The starting design was a 115-residue nanobody (VHH) that sat with all three of its CDR loops against the helices of its target, a tetratricopeptide repeat protein from Akkermansia sp. NBRC 115031, or possibly one domain of that protein.

Target sequence: RAATLGDPEAQFEIANTFQSIGDRKSAVTWLMKAAEQGFTRAQVNLGYCYETGDGVAKDLDKSAEWYNKAANLGNGEAKYLLDKLKERQR

Starting design: EVQLVESGGGLVQTGDSLRLSCAASGSKYGIIAMAWFRQAPGKQRELVARVYVDYPPEYADFAKVRFTISRDTAKQTVYLQMSSLRPEDTAVYYCAVWAMWWDYWGQGTQVTVSS

Here is the predicted structure of the unmutated complex.
Amino acid sequence: RAATLGDPEAQFEIANTFQSIGDRKSAVTWLMKAAEQGFTRAQVNLGYCYETGDGVAKDLDKSAEWYNKAANLGNGEAKYLLDKLKERQR
Amino acid sequence: EVQLVESGGGLVQTGDSLRLSCAASGSKYGIIAMAWFRQAPGKQRELVARVYVDYPPEYADFAKVRFTISRDTAKQTVYLQMSSLRPEDTAVYYCAVWAMWWDYWGQGTQVTVSS
Repeated sequence: RAATLGDPEAQFEIANTFQSIGDRKSAVTWLMKAAEQGFTRAQVNLGYCYETGDGVAKDLDKSAEWYNKAANLGNGEAKYLLDKLKERQR
Repeated sequence: EVQLVESGGGLVQTGDSLRLSCAASGSKYGIIAMAWFRQAPGKQRELVARVYVDYPPEYADFAKVRFTISRDTAKQTVYLQMSSLRPEDTAVYYCAVWAMWWDYWGQGTQVTVSS
């Protein structure tokens, strides 16, 4: 699991580890790896990073794109976050 | 760190009701959703219901009619009101909290519904 670095769940857990020690740039790097494989939890967290500027420059368009990808794959948390993001911008 | 304290499980009869509760303590920032999952022997853990802030709750199909999830935001406590219980509802019920970067899980509370 942890030894399978191509596994998106393992990549997500590595990102969480970097987040927990404050290495936000590394956390985003690993989130991107998992998110590009369709791991919806990573897509949600990456969208949040763009929404808040955590580990990447704040970019609300990219945030909405990642939330939308996760929501289209059936992730209810992403739909919630996307709806809340749109409410705040209108 | 979020710590979860579950209560309300037990042994009941078919047709009975139960109310499960789960209080989250520790860091209260960053909690996005609170949920109940269940796991029957030999089966995969499955979502029962999830509640957000100012947003409609999400229910599994089997739970839509008989179960109600609610949240006391001030106490960071989630409840599951279960009605018309059946033997197939027998499972360990887990409280879960999603705080963006971490899932936190309770240790589970056993619900047993006898014939």

Residues are numbered sequentially along each chain, not by an antibody scheme. All structures and effects on binding described here were computed, not measured in a laboratory.

In CDR1, Ile32 rested on the target's Tyr80. In CDR2, Arg50 formed a salt bridge with the target's Glu77, while Tyr52, Asp54 and Tyr55 ran along its helical surface from Gly76 to Lys84. In CDR3, Trp98 lay against the target's Arg41, Val44, Glu77 and Leu81, Met100 against Asn45 and Tyr48, and Trp101 against Asn16, Gln19, Leu31 and Cys49. The binder's Asp103 paired with Arg41. Each variant was made from the best design so far, called the working design, and compared with it.

Swapping Tyr52 to Gln in CDR2 appeared to hurt predicted binding badly. The tyrosine had packed against the target's Glu77 and Tyr80 and hydrogen-bonded to the backbone of Gly76. The variant could not be placed reliably on the target, so its contacts were unknown. Glutamine can form hydrogen bonds, but it probably could not replace the broad face of the ring.

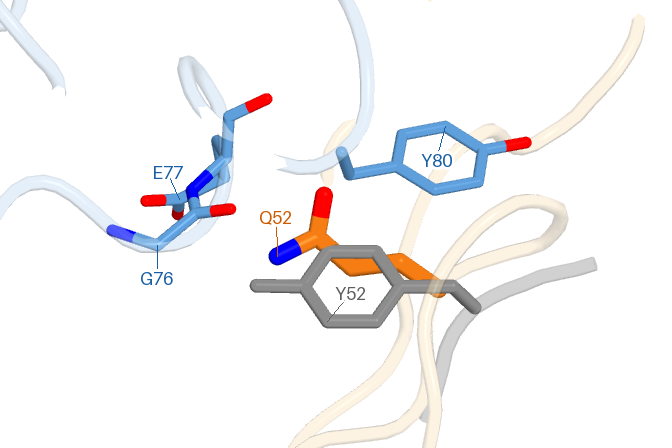
Tyr52 to Gln, laid onto the earlier pose near the target's Gly76, Glu77 and Tyr80, with the old side chain in gray, the new one in orange and target residues in blue. Only one of the repeated predictions is pictured each time, with dashes for its possible hydrogen bonds; the description keeps to bonds found in a majority of the models.

The next variant combined Ala33 to Ser in CDR1 with Arg50 to Lys in CDR2, and its predicted affinity improved. The alanine had made no consistent contact, whereas the serine touched the target's Glu77 and hydrogen-bonded to it. Lysine preserved arginine's salt bridge to the same residue, and the binder's Ile32 now reached it too. A hydroxyl and a positive charge both suit a carboxylate, although the two swaps could not be credited separately. This variant became the working design.

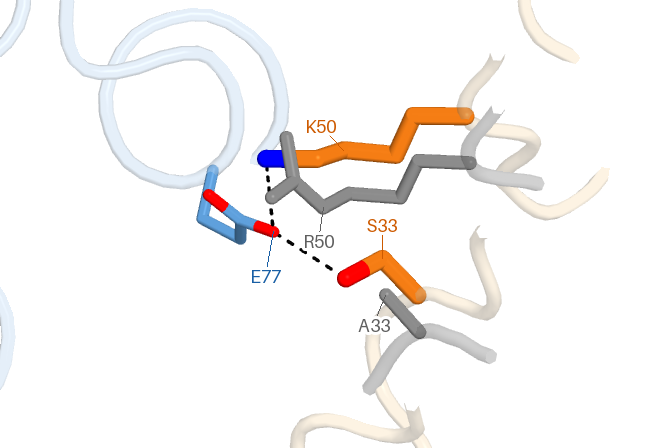
Arg50 to Lys and Ala33 to Ser beside the target's Glu77.

The modelled affinity conferred by Gly30 to Tyr, Trp98 to Phe and Met100 to Leu exceeded that of the working design. In CDR1, where glycine had offered no lasting contact, the tyrosine lay against the target's Tyr48 and Leu81. The two CDR3 swaps each gave something up: Phe98 kept Glu77 but left Val44 and Leu81, and Leu100 kept Tyr48 but left Asn45.

Elsewhere, the binder's Ile32 reached Leu81, Trp101 reached Phe12, and the backbone of Val53 bonded to Tyr80, while packing around Glu77 thinned. Better coverage of the target's hydrophobic side chains may have outweighed the losses, but no single swap could claim the gain. All three were carried forward.

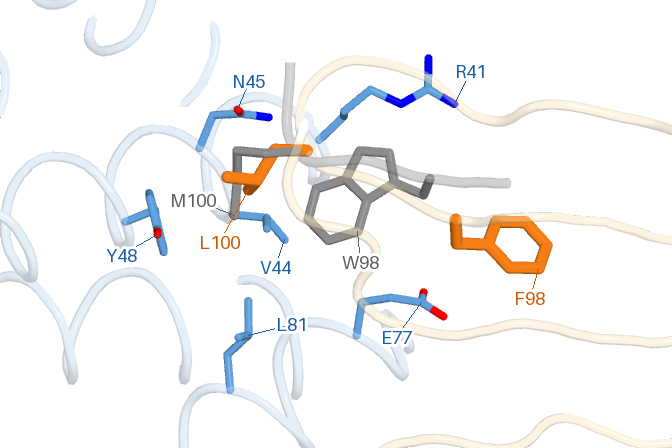
Met100 to Leu and Trp98 to Phe among the target's Arg41, Val44, Asn45, Tyr48, Glu77 and Leu81.

For Lys50 to Arg with Leu100 to Ile, the predicted result was weaker binding. Arginine maintained the salt bridge to the target's Glu77, and isoleucine still met Tyr48. However, the binder's Tyr30 lost Leu81, Trp101 lost Phe12, and the Val53 backbone bond to Tyr80 disappeared. Either conservative swap may have shifted the loops, and neither was kept.

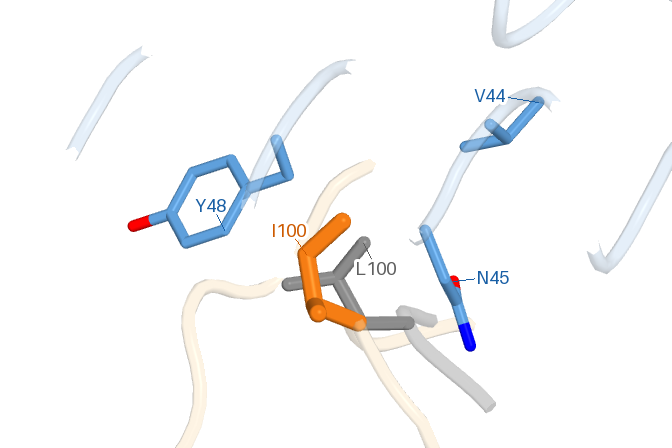
Leu100 to Ile near the target's Val44, Asn45 and Tyr48.

Under Tyr52 to Phe, Leu100 to Val and Asp103 to Gln, computed affinity moved downward. Phe52 still lay against the target's Gly76 and Tyr80 and also touched Glu77, while Val100 added Asn45 to its contact with Tyr48. Gln103 rested on Arg41 without the former salt bridge. Beyond the swapped sites, the binder's Trp101 lost Phe12 and a hydrogen bond to Asn45, and Tyr30 lost Leu81. The decline could not be assigned to any one swap, and the variant was set aside.

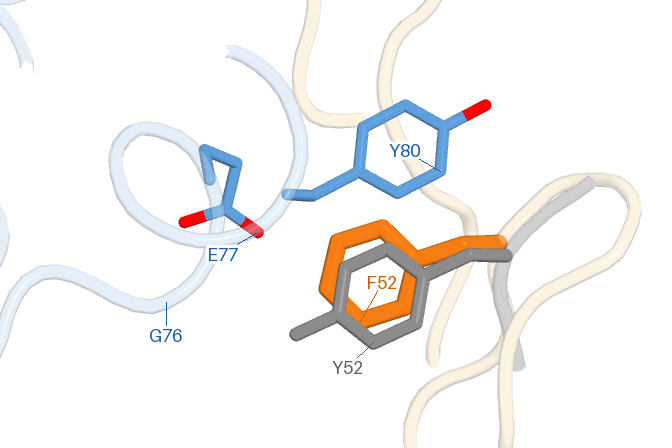
Tyr52 to Phe beside the target's Gly76, Glu77 and Tyr80.

According to the prediction, the Ile32 to Arg variant bound far worse than the working design. This CDR1 isoleucine had nestled among the target's Glu77, Tyr80 and Leu81, and without it no dependable pose emerged. Although a nearby glutamate might seem to invite arginine, the long, charged side chain was probably a poor match for the ring and the leucine that also lined the site.

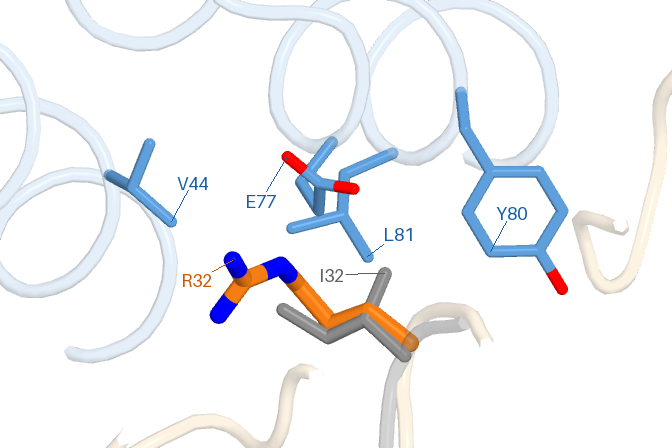
Ile32 to Arg, laid onto the earlier pose among the target's Val44, Glu77, Tyr80 and Leu81.

Changing Tyr55 to Glu in CDR2 seemed to cost a great deal of predicted affinity. The tyrosine had lain against the target's Tyr80 and Asp83 and hydrogen-bonded to the latter. Glutamate kept Tyr80 and formed a salt bridge with Lys84, as did the binder's Asp54, but it lost Asp83 and came close to the like charge of the target's Glu87. CDR1 also lost contacts with Tyr48 and Leu81. The new ion pairs apparently could not make up for the missing ring and its hydrogen bond.

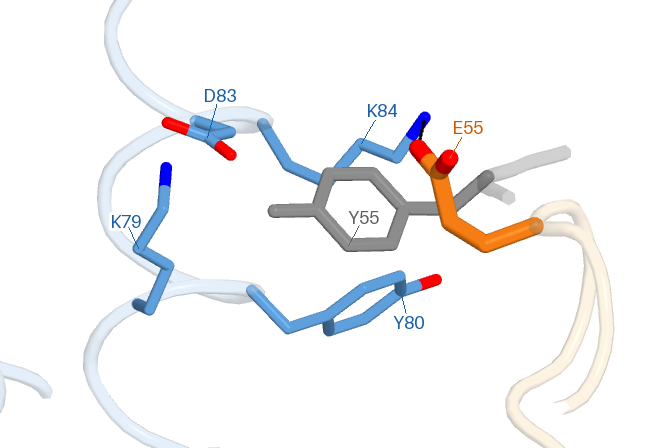
Tyr55 to Glu near the target's Lys79, Tyr80, Asp83 and Lys84.

Val53 to Leu was tried next, and modelled affinity worsened sharply. The valine had engaged the target's Tyr80 through a backbone hydrogen bond, which leucine could in principle also make, yet the variant found no convincing position on the target. The contacts did not explain this, though the larger side chain may have disturbed the shape of CDR2.

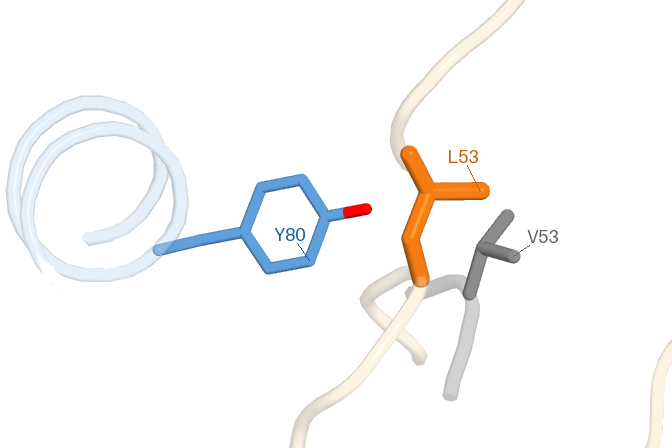
Val53 to Leu, laid onto the earlier pose beside the target's Tyr80.

With Trp101 to Ser in CDR3, predicted affinity trailed far behind that of the working design. The tryptophan had spanned the target's Phe12, Ala15, Asn16, Gln19, Leu31 and Asn45, bonding to Asn45 through both backbone and side chain. Serine merely grazed Phe12, Asn16 and Arg41. The binder's Trp102 picked up Phe12, but Tyr30 lost both Tyr48 and Leu81. The large indole appeared to be an anchor whose removal was felt in another loop.

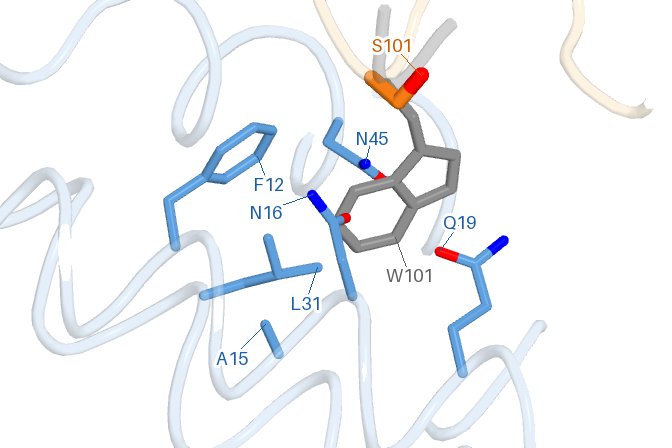
Trp101 to Ser among the target's Phe12, Ala15, Asn16, Gln19, Leu31 and Asn45.

In short, the combination of Ser33 to Asp, Tyr55 to Arg and Asp103 to Arg was expected to bind much more weakly. No trustworthy pose was obtained, so only the old contacts could guide interpretation. The swaps put a negative charge where serine had bonded to the target's Glu77, removed the ring from Tyr80 and Asp83, and put a positive charge where aspartate had paired with Arg41. Repulsion and lost packing were both plausible causes.

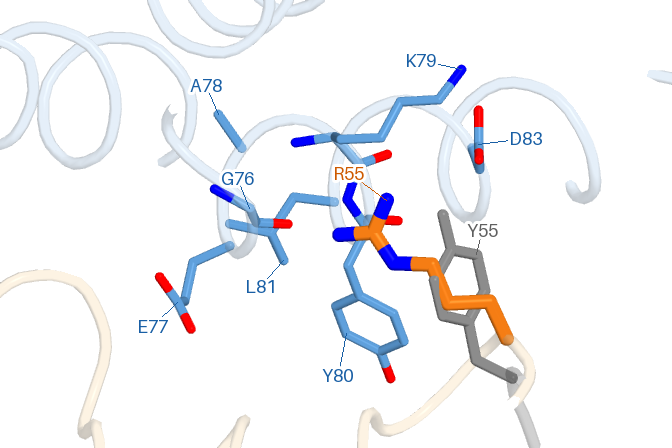
Tyr55 to Arg, laid onto the earlier pose along the target's Gly76 to Leu81 and Asp83.

Under Tyr55 to Leu, modelled affinity fell steeply. Leucine still touched the target's Tyr80 but neither reached nor bonded to Asp83. The binder's Asp54 gained a salt bridge with Lys84, while Tyr30 lost Tyr48 and Leu81, and Ile32 also lost Leu81. Since the uncharged leucine fared poorly too, repulsion was unlikely to be the whole explanation for the glutamate result. The position seemed to need both reach and a hydrogen-bond donor.

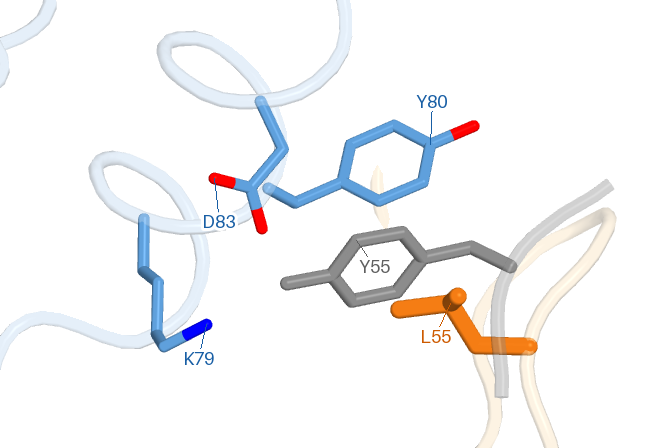
Tyr55 to Leu near the target's Lys79, Tyr80 and Asp83.

The Tyr29 to Ser variant was predicted to bind about as well as the working design. This CDR1 tyrosine had only brushed the target's Gln19, and serine made no persistent contact. There was apparently little to lose, and the working design was left unchanged.

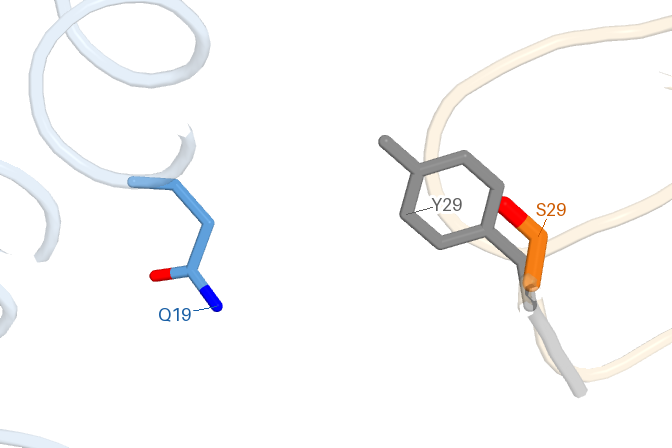
Tyr29 to Ser near the target's Gln19.

Tyr29 to Asn appeared neutral for predicted binding. Like serine, asparagine gave up the faint contact with the target's Gln19 and made no steady one in its place. The two results suggested a tolerant position at the rim of the interface, and the tyrosine stayed.

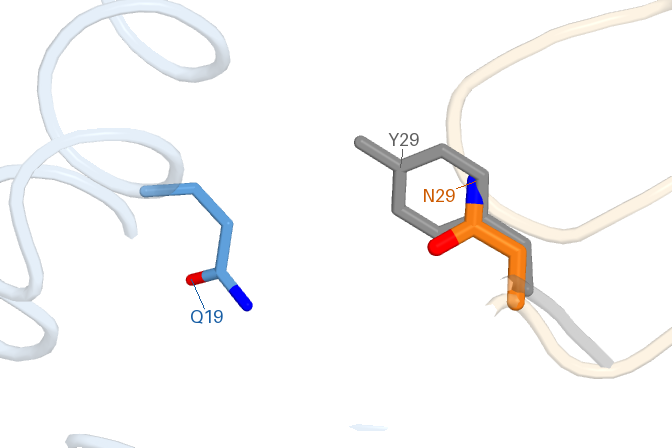
Tyr29 to Asn near the target's Gln19.

When Tyr55 was changed to Trp, computed affinity worsened. Tryptophan preserved the packing against the target's Tyr80 and Asp83 and the hydrogen bond to Asp83, and it also reached Lys79. Its neighbors rearranged, however. The binder's Val53 and Asp54 lost their backbone bonds to Tyr80 and Lys84, and Ile32 lost Leu81, although Asp54 gained a hydrogen bond to Tyr80 and a salt bridge to Lys84. An aromatic donor did less harm than glutamate or leucine, but its extra bulk probably displaced the loop.

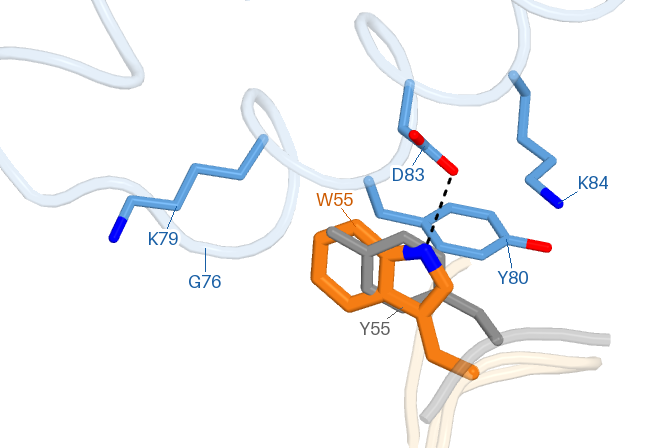
Tyr55 to Trp among the target's Gly76, Lys79, Tyr80, Asp83 and Lys84.

The predicted affinity conferred by Tyr55 to Trp together with Trp101 to His fell far short of that of the working design. CDR2 rearranged just as it had with Trp55 alone. His101 retained a hydrogen bond to the target's Asn45 but none of the broad packing against Phe12, Leu31 and the residues around them. The additional loss therefore pointed to position 101, where a small ring and a hydrogen bond seemed insufficient.

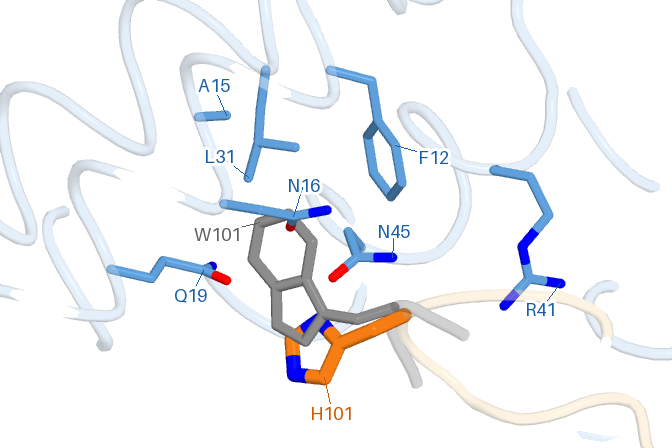
Trp101 to His among the target's Phe12, Ala15, Asn16, Gln19, Leu31, Arg41 and Asn45.

For Val53 to Pro, Tyr55 to Asn and Leu100 to Gln, the model predicted much weaker binding. Proline, which has no backbone NH, touched the target's Tyr80 without the former hydrogen bond. Asn55 kept Tyr80 but lost Asp83, and Gln100 stayed against Tyr48. The binder's Tyr30 again lost Tyr48 and Leu81, and Asp54 traded its backbone bond for other polar contacts. The result fitted the earlier losses at position 55, although any of the swaps could have contributed.

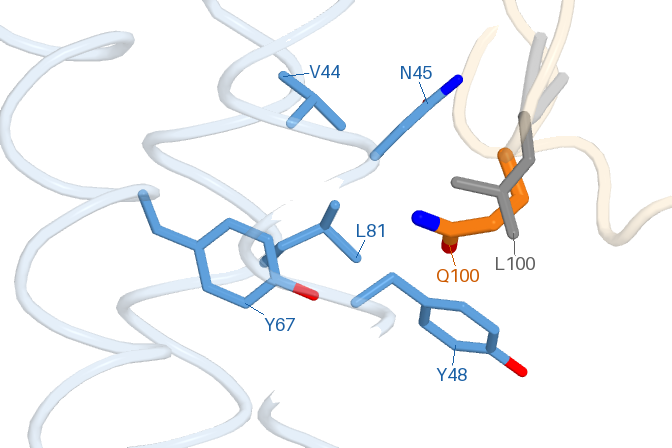
Leu100 to Gln near the target's Val44, Asn45, Tyr48, Tyr67 and Leu81.

Under Tyr52 to Ile, expected affinity dropped markedly. Isoleucine touched the target's Gly76 and Tyr80, just as tyrosine had, and the binder's Val53 now packed against Tyr80 as well. The losses lay in CDR1, where Ile32 left Tyr80 and Leu81, and Tyr30 left Tyr48. The ring at position 52 may thus have helped to seat the adjacent loop.

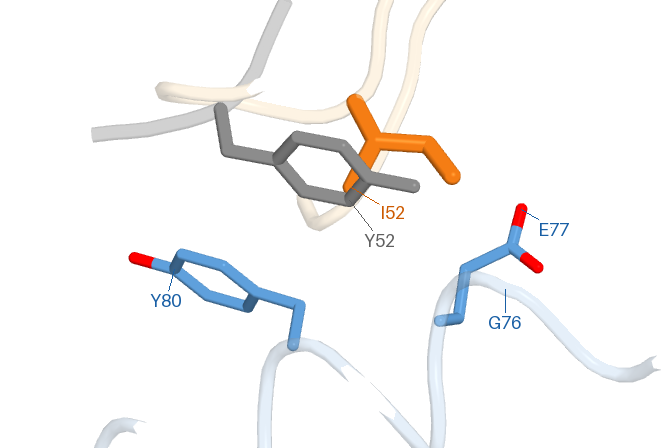
Tyr52 to Ile beside the target's Gly76, Glu77 and Tyr80.

According to the model, the Tyr52 to Val variant bound far less well than the working design. The short valine reached the target's Gly76 but not Tyr80. The backbone bonds from the binder's Val53 and Asp54 were lost, as was the contact of Tyr30 with Leu81, and scattered new contacts did not compensate. Together with glutamine and isoleucine, this suggested a need for a flat aromatic side chain here.

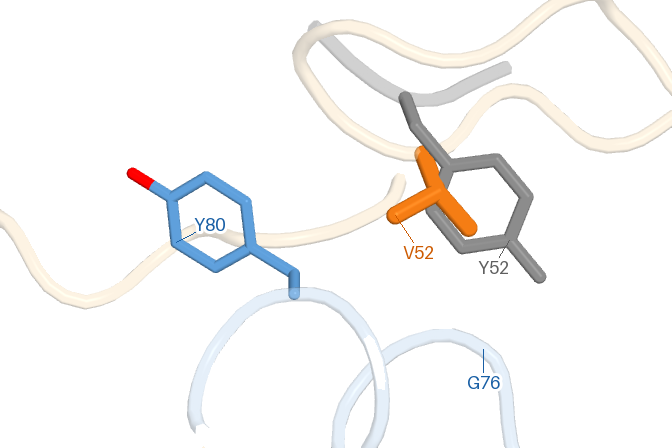
Tyr52 to Val near the target's Gly76 and Tyr80, with the old binder laid onto the new pose.

Asp103 to Gln, made on its own in CDR3, appeared to help predicted binding. The salt bridge with the target's Arg41 gave way to simple packing, while the binder's Trp101 gained a backbone hydrogen bond to Arg41 and Tyr29 gained a hydrogen bond to Gln19. Exposed salt bridges often contribute little because water competes for both charges, and the neutral amide may have let the loops settle more favorably. The earlier decline when this swap accompanied Tyr52 to Phe and Leu100 to Val therefore probably arose from one or both of those companions. Gln103 was kept.

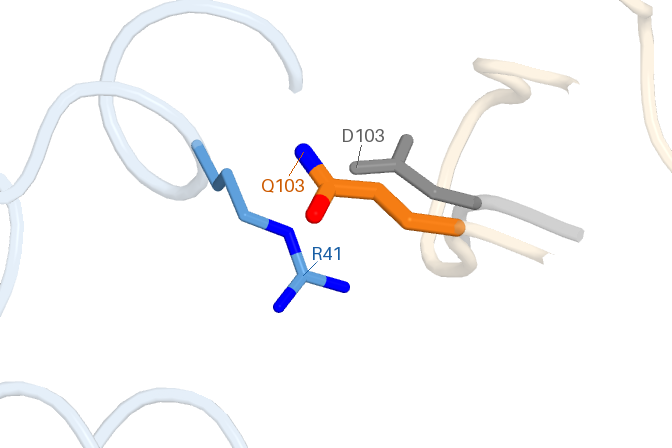
Asp103 to Gln beside the target's Arg41.

That variant was the best design overall. It carried Gly30 to Tyr, Ala33 to Ser, Arg50 to Lys, Trp98 to Phe, Met100 to Leu and Asp103 to Gln. Its interface was modelled with confidence, and it was predicted to bind far better than the starting design.

Final design: EVQLVESGGGLVQTGDSLRLSCAASGSKYYIISMAWFRQAPGKQRELVAKVYVDYPPEYADFAKVRFTISRDTAKQTVYLQMSSLRPEDTAVYYCAVFALWWQYWGQGTQVTVSS

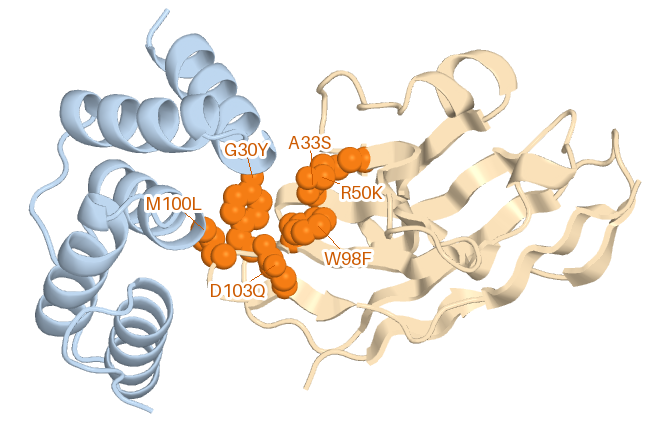
The whole final complex, with the target in pale blue, the binder in pale orange and the side chains that differ from the start as orange spheres.

The predictions favored a binder that held this target in two main places. One was the surface around the target's Phe12, Leu31 and Asn45, which called for the large indole of Trp101. The other was the helix bearing Tyr80, which favored hydrophobic Ile32, aromatic Tyr52, Val53 with its backbone hydrogen bond, and Tyr55 as a moderately sized ring able to donate a hydrogen bond to the target's Asp83.

Around these anchors, the preferred design placed Tyr30 and Leu100 against the target's Tyr48 and offered its Glu77 a hydroxyl from Ser33, a positive charge from Lys50 and packing from Phe98, although these residues were only introduced in groups. Beside the target's Arg41, neutral Gln103 was favored over aspartate, while binder position 29 tolerated small polar residues.

The predictions argued against shrinking Trp101, removing the ring at 52 or 55, enlarging 53 or 55, putting arginine at 32 and, more tentatively, placing like charges beside the target's Glu77 or Arg41. They consistently preferred intact packing across the loops to a salt bridge gained at its expense.